# Reshaping a minibinder against a bacterial four helix bundle protein

The target, a four helix bundle protein from Bacteria candidate phyla: MKVDDLIVYNKLFNLAIEIHYLTLEFPKYELYEIGSQLRRSSNSAPANLAEGFGNKYTKIYSISISRAQGEIRETVHHLKIAHRKSYLEKERLNYFLDQYDECGRMLYSLNLSILKKKNKSDS

The starting binder, 70 residues long: ESVYDLLKRLGVKGVSKSQIKAKDEEVVKHALQQIAFFEDEDDEVTFVINEDYELAYNPKTKELTLRKKQ

Computed backbone of the complex, before any changes:
Amino acid sequence: MKVDDLIVYNKLFNLAIEIHYLTLEFPKYELYEIGSQLRRSSNSAPANLAEGFGNKYTKIYSISISRAQGEIRETVHHLKIAHRKSYLEKERLNYFLDQYDECGRMLYSLNLSILKKKNKSDS
Amino acid sequence: ESVYDLLKRLGVKGVSKSQIKAKDEEVVKHALQQIAFFEDEDDEVTFVINEDYELAYNPKTKELTLRKKQ
């Protein structure tokens, strides 16, 4: 299985593309401010998964998943700020929040399953 | 194909329509996709689906069960 086959990777990848085009709707002053921050964090979520995917050391994969979860939280933070600045409507904010919540639950479930299994070389 | 129909087709034990809400369907699909990652385990592996239910996989028997957590 390749990372490109992973459901949550594809969802995060597509969300990053959607975020990219969303930020182009912002005032031009934000292009290199909140727009840049949103593009960076939304792209980093799937990138962290790609970096750690299929690592035979499950601890390394779990760390990459945790980093992706962090990037999701950062993206959600910036989206909430953008909404308070009136850069996107409530309905569109809720769409992204729902999509990122789904991805977060997938990553939580996967990471929990990895952490439960004993895959330590020192035992 | 609904997630319920998919689980029934895969022979998953303990499946009823009320266990999985619409918001959980993609979490179930993602969990099913991850089973191959755990094929070399000796012990049962579980994937949390929602507050109430988990998907359990036994690598030795290859059986899947949808059941209440713990």

The site combined the target's N-terminal stretch, Met1 to Lys11, with its Tyr61 and a helical face running from Glu102 toward a lysine-rich tail. The binder laid its second helix across this surface, while its first strand made backbone hydrogen bonds to target Ser109 and Ser113. Every structure and outcome here was computed, and none rests on a measurement.

Each step made one or more swaps in the binder and was compared with the parent, the best design up to that point.

## The second helix and its surroundings

The first step changed Val27 to Thr and His30 to Lys. Val27 had rested against target Arg105, and His30 against target Val8, Met106 and Leu110. The pair was strongly disfavored by the calculation, and no reliable complex emerged. A charge among nonpolar side chains may have been costly, but the effects of the swaps could not be separated.

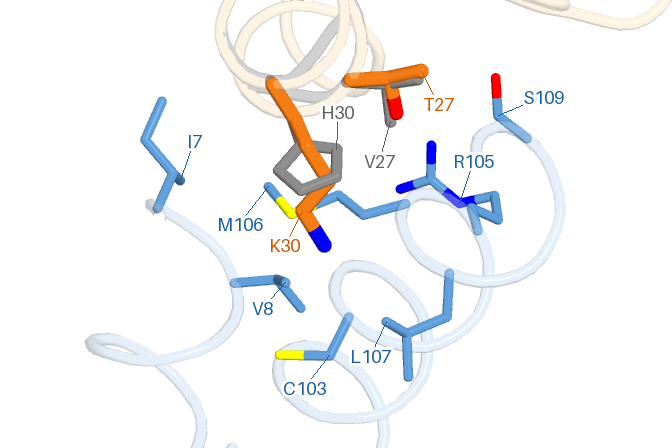
His30 to Lys and Val27 to Thr, overlaid on the parent's pose near target Val8, Arg105 and Met106, with old side chains gray, new ones orange and target residues blue. These views use one predicted model apiece and draw its polar contacts as dashes; the text counts only contacts that most of the models share.

Next came Val12 to Ala, in a binder loop with no steady hold on the target. The modelled interaction got stronger, and this design became the parent. Ala12 made no steady contact either, so the contacts did not explain the gain.

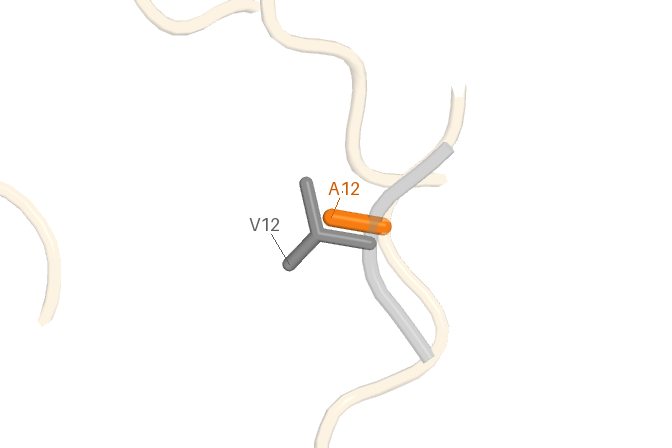
Val12 to Ala, with no target residue near enough to be drawn.

Val48 to Phe altered a strand residue that touched target Leu112 and hydrogen-bonded through its backbone to target Ser109. The variant was predicted to bind more weakly and was dropped. Phe48 kept those interactions and added packing against target Tyr108 and Ser109. Perhaps the ring fitted awkwardly: touching more of a target need not improve a design.

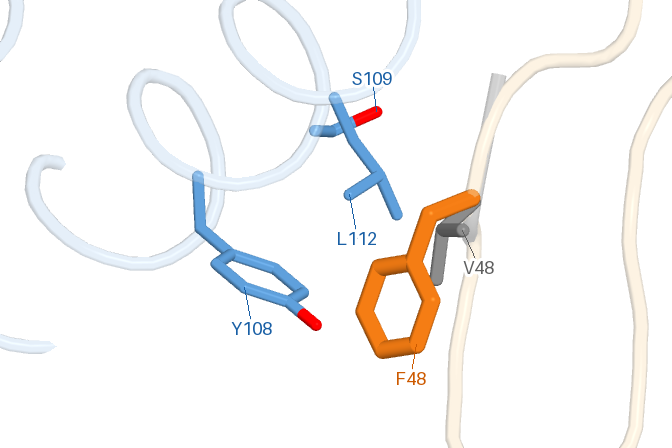
Val48 to Phe beside target Tyr108, Ser109 and Leu112.

Gln34 to Asn shortened a helix residue that lay against target Leu110. The result was far superior by the score and became the parent. Asn34 still touched that leucine, while binder Phe37 gained packing on target Thr58 and Ile114, and binder Asp40 formed a salt bridge with target Lys117. An amide shorter by one carbon may have let this end of the helix settle closer.

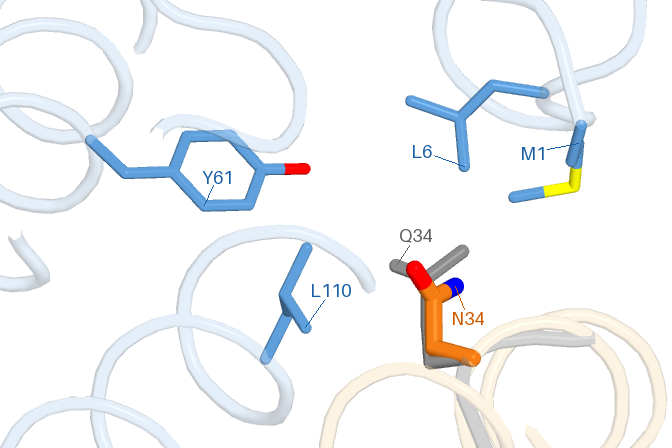
Gln34 to Asn with target Met1, Leu6, Tyr61 and Leu110.

His30 to Asn replaced a ring that now nestled among target Leu6, Ile7, Val8, Met106 and Leu110. This was computed to be highly unfavorable. Asn30 reached only target Met106, suggesting that the larger, flat histidine had bridged the target's N-terminal stretch and its helical face.

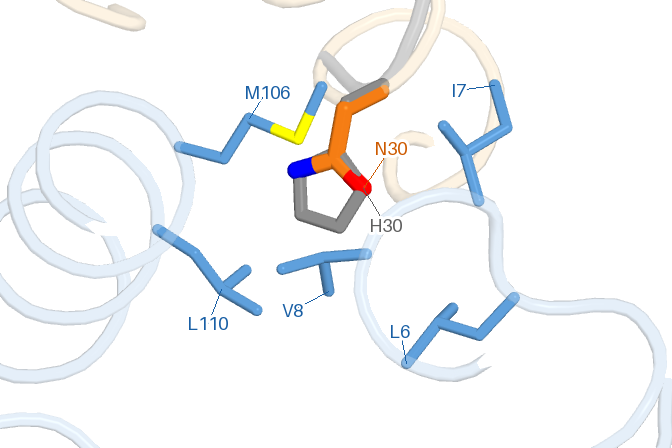
His30 to Asn among target Leu6, Ile7, Val8, Met106 and Leu110.

Lys23 to Glu reversed the charge of a residue whose backbone hydrogen-bonded to target Arg105. Predicted binding hardly moved, and the parent stayed. The bond survived, as a backbone interaction often can when the side chain changes. Elsewhere the binder gained links to target Lys118 and Asn119 and lost the hydrogen bond from its Thr46 to target Lys116.

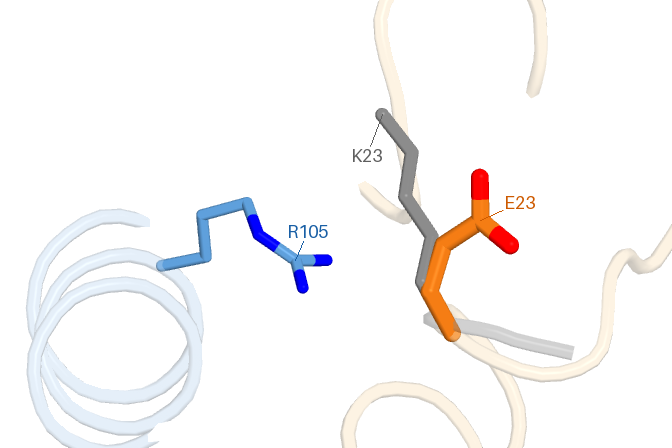
Lys23 to Glu next to target Arg105.

## The helix and strand around target Ser113

Phe47 to Leu changed a strand residue that leaned on target Ser113. The modelled interaction got weaker. Leu47 still met the serine, but binder Phe37 lost touch with target Thr58. The larger ring may have helped brace the binder's helix in position.

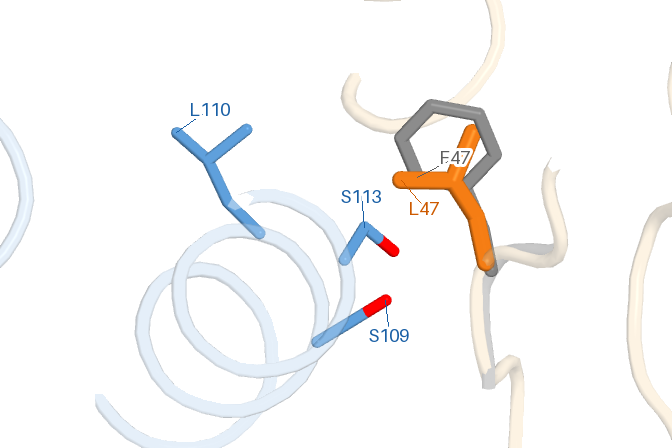
Phe47 to Leu near target Ser109, Leu110 and Ser113.

Val27 to Ala was then paired with Phe38 to Pro. The valine had contacted target Arg105, and the phenylalanine had covered target Leu110, Ser113, Ile114 and Lys117. Far inferior by the score, the variant could not be placed on the target with confidence. Proline both removes the ring and tends to break helices, a plausible cause, though Ala27 may have contributed.

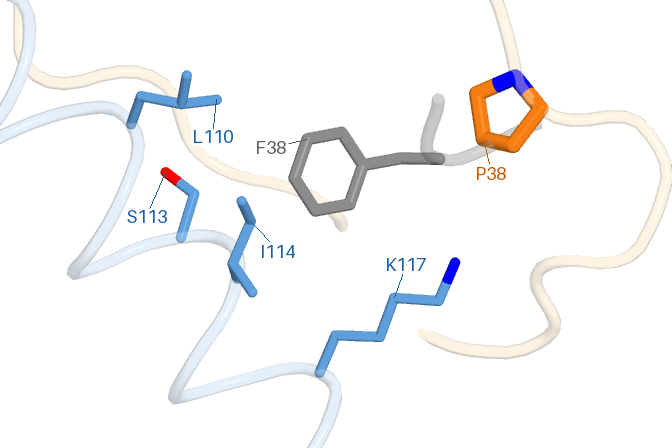
Phe38 to Pro, overlaid on the parent's pose by target Leu110, Ser113, Ile114 and Lys117.

Val45 to Ile enlarged a strand residue that only grazed target Ser113. The calculation was essentially indifferent, and the swap was not kept. Ile45 had no lasting target contact, so its extra carbon probably had little to pack against.

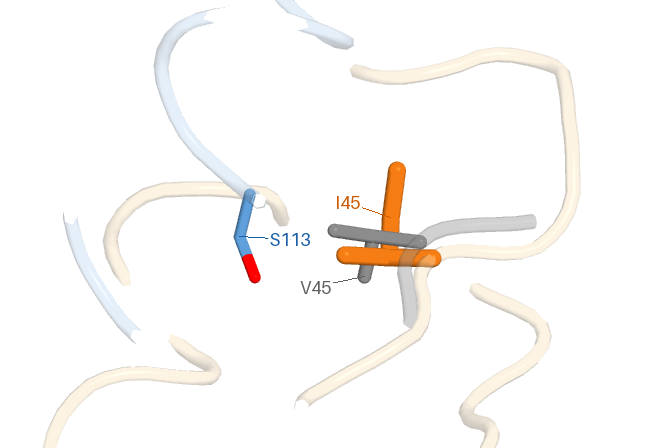
Val45 to Ile near target Ser113.

Another step combined Phe38 to Ile with Phe47 to Leu. Both rings had touched target Ser113, and Phe38 also target Leu110, Ile114 and Lys117. The design was predicted to bind much more weakly and gave no trustworthy pose. Since Leu47 alone had cost less in the same parent, the swap at binder position 38 likely added to the damage, perhaps because isoleucine offers less surface than a ring.

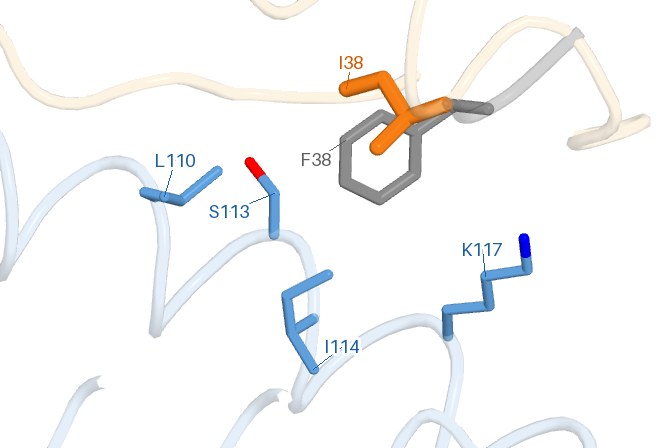
Phe38 to Ile facing target Leu110, Ser113, Ile114 and Lys117.

## The target's N-terminal stretch and lysine-rich tail

Gln33 to Leu replaced a helix residue that packed against target Met1, Leu6 and Ile7 and hydrogen-bonded to the backbone of target Asp5 and Ile7. The calculation strongly disfavored it, leaving the binder's placement uncertain. Leucine is similar in size but has no amide, so the loss of those bonds was a likely cause.

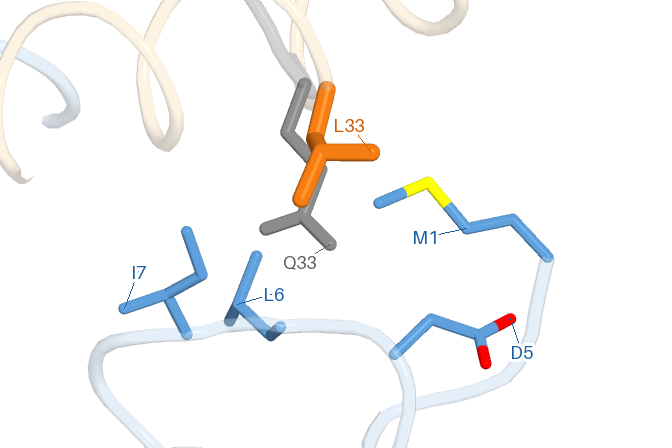
Gln33 to Leu beside target Met1, Asp5, Leu6 and Ile7.

Glu41 to Asp shortened a loop residue that lay against target Lys117 and formed a salt bridge with it. The swap was computed to be about neutral and was set aside. Asp41 paired with target Lys120 instead, and binder Glu39 and Asp42 took over at target Lys117. Binder Asp40 lost its bridge there, and binder Thr46 its bond to target Lys116. The loop's acids seemed able to stand in for one another.

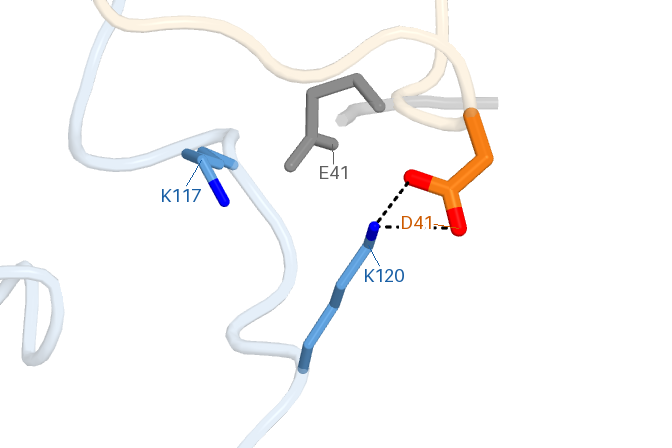
Glu41 to Asp with target Lys117 and Lys120.

Phe38 to Val came together with Asp43 to Tyr. The ring had sat on target Leu110, Ser113, Ile114 and Lys117, and the loop aspartate had formed a salt bridge with target Lys120. The modelled interaction got much weaker. Val38 packed only on target Ser113, with a backbone hydrogen bond to target Lys117, and Tyr43 lay against target Lys120. Binder Phe37 traded target Thr58 and Ile114 for Lys56, and binder Asp40 lost its salt bridge. Reduced nonpolar cover and lost charge pairing could both have mattered.

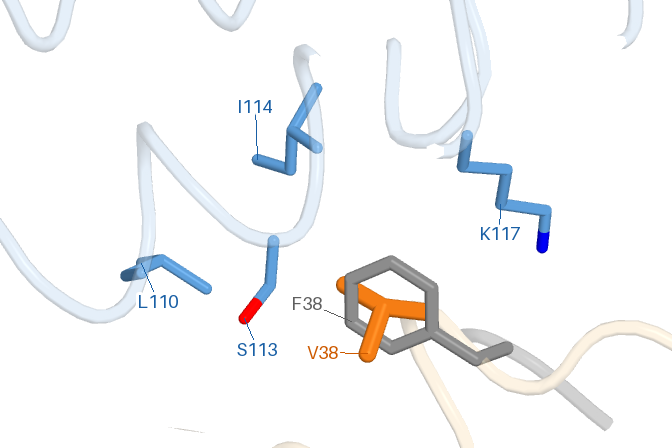
Phe38 to Val against target Leu110, Ser113, Ile114 and Lys117.

Glu26 to Leu was made alongside Thr65 to Ser. Glu26, in the second helix, had packed against target Lys11 and Glu102, whereas Thr65, in the third strand, had no steady target contact. This design was predicted to bind more tightly and became the parent. Leu26 kept the same partners, and Ser65 still had none. Binder Val27 reached target Met106, and binder Asp40 and Glu41 hydrogen-bonded to target Asn119, although the bond to target Lys116 was lost. Removing a negative charge beside target Glu102 may have helped, but neither swap was tested alone.

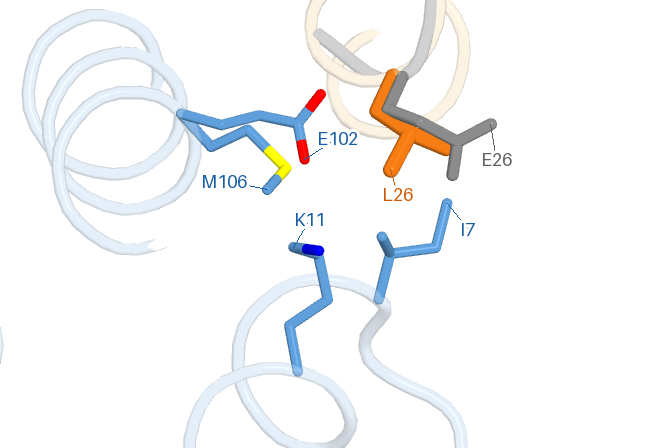
Glu26 to Leu near target Ile7, Lys11, Glu102 and Met106.

Glu41 to Asp was tried again in this parent, where the glutamate engaged target Lys117 and also hydrogen-bonded to the backbone of target Lys118 and Asn119. The designs were roughly level by the score, so Glu41 stayed. Asp41 held on to target Lys117, but the loop's hydrogen bonds to the tail disappeared. Binder Thr46 regained its bond to target Lys116, possibly offsetting that loss.

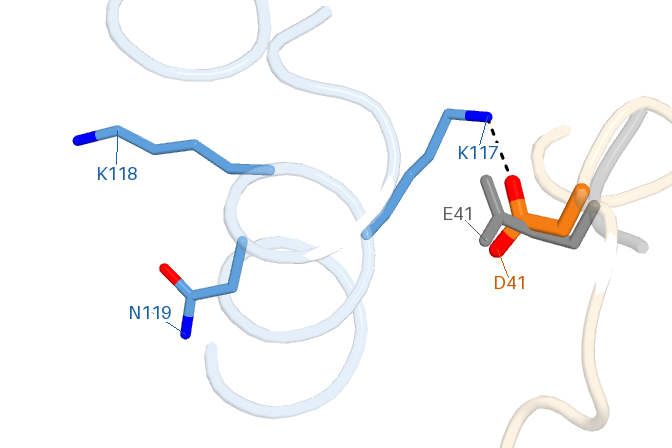
Glu41 to Asp with target Lys117, Lys118 and Asn119.

Gln33 to Arg put a longer, charged side chain where glutamine had touched target Met1, Leu6 and Ile7 and bonded to the backbone of target Asp5 and Ile7. It was computed to be very unfavorable. Arg33 retained only the bond to target Asp5 and the packing on target Ile7. Glutamine's side chain can both donate and accept hydrogen bonds, which may explain why neither arginine nor leucine could substitute.

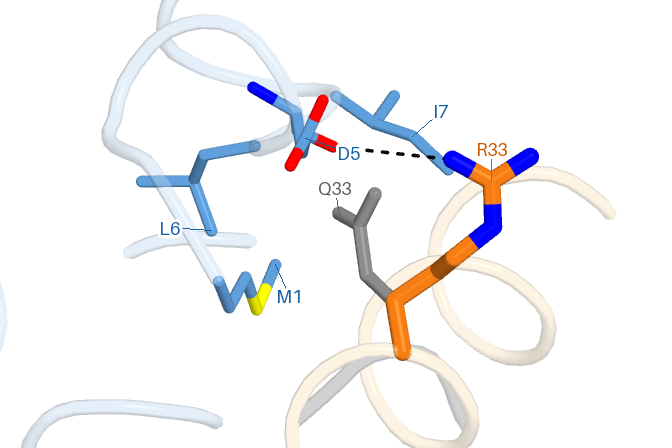
Gln33 to Arg beside target Met1, Asp5, Leu6 and Ile7.

## The whole interface

The best design carried Val12 to Ala, Glu26 to Leu, Gln34 to Asn and Thr65 to Ser, and was predicted, with a confident interface, to bind far more tightly than the start.

Its sequence: ESVYDLLKRLGAKGVSKSQIKAKDELVVKHALQNIAFFEDEDDEVTFVINEDYELAYNPKTKELSLRKKQ

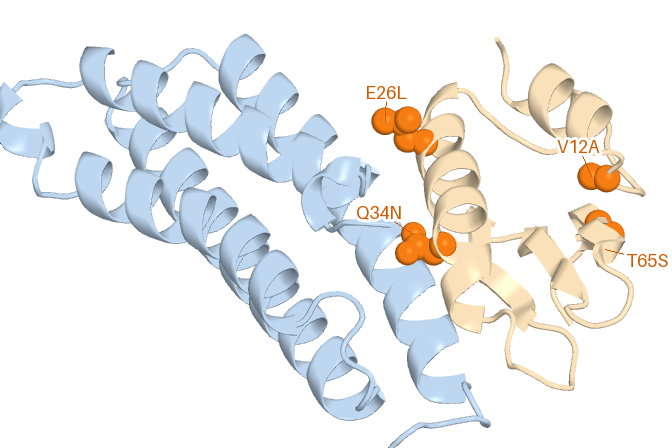
The final complex, with the target pale blue, the binder pale orange and the side chains that differ from the start as orange spheres.

The predictions favored a binder anchored by its second helix: glutamine at 33 to bond with the target's N-terminal backbone, histidine at 30 to span the nonpolar patch around target Met106, and the shorter asparagine at 34 against target Leu110. They also favored phenylalanine at binder position 47 and apparently at 38, although 38 was only changed alongside other positions. Binder Phe37 packed broadly but was never varied. Leucine at 26 was favored in company with serine at 65, and alanine at 12 for no reason visible in the contacts.

The binder's acidic loop suited the target's lysine-rich tail, with either acid tolerated at 41, and the swaps at binder positions 23 and 45 made little difference. The calculations argued against replacing binder His30 or Gln33, giving up the rings at 38 and 47, or putting a bulky ring in place of Val48.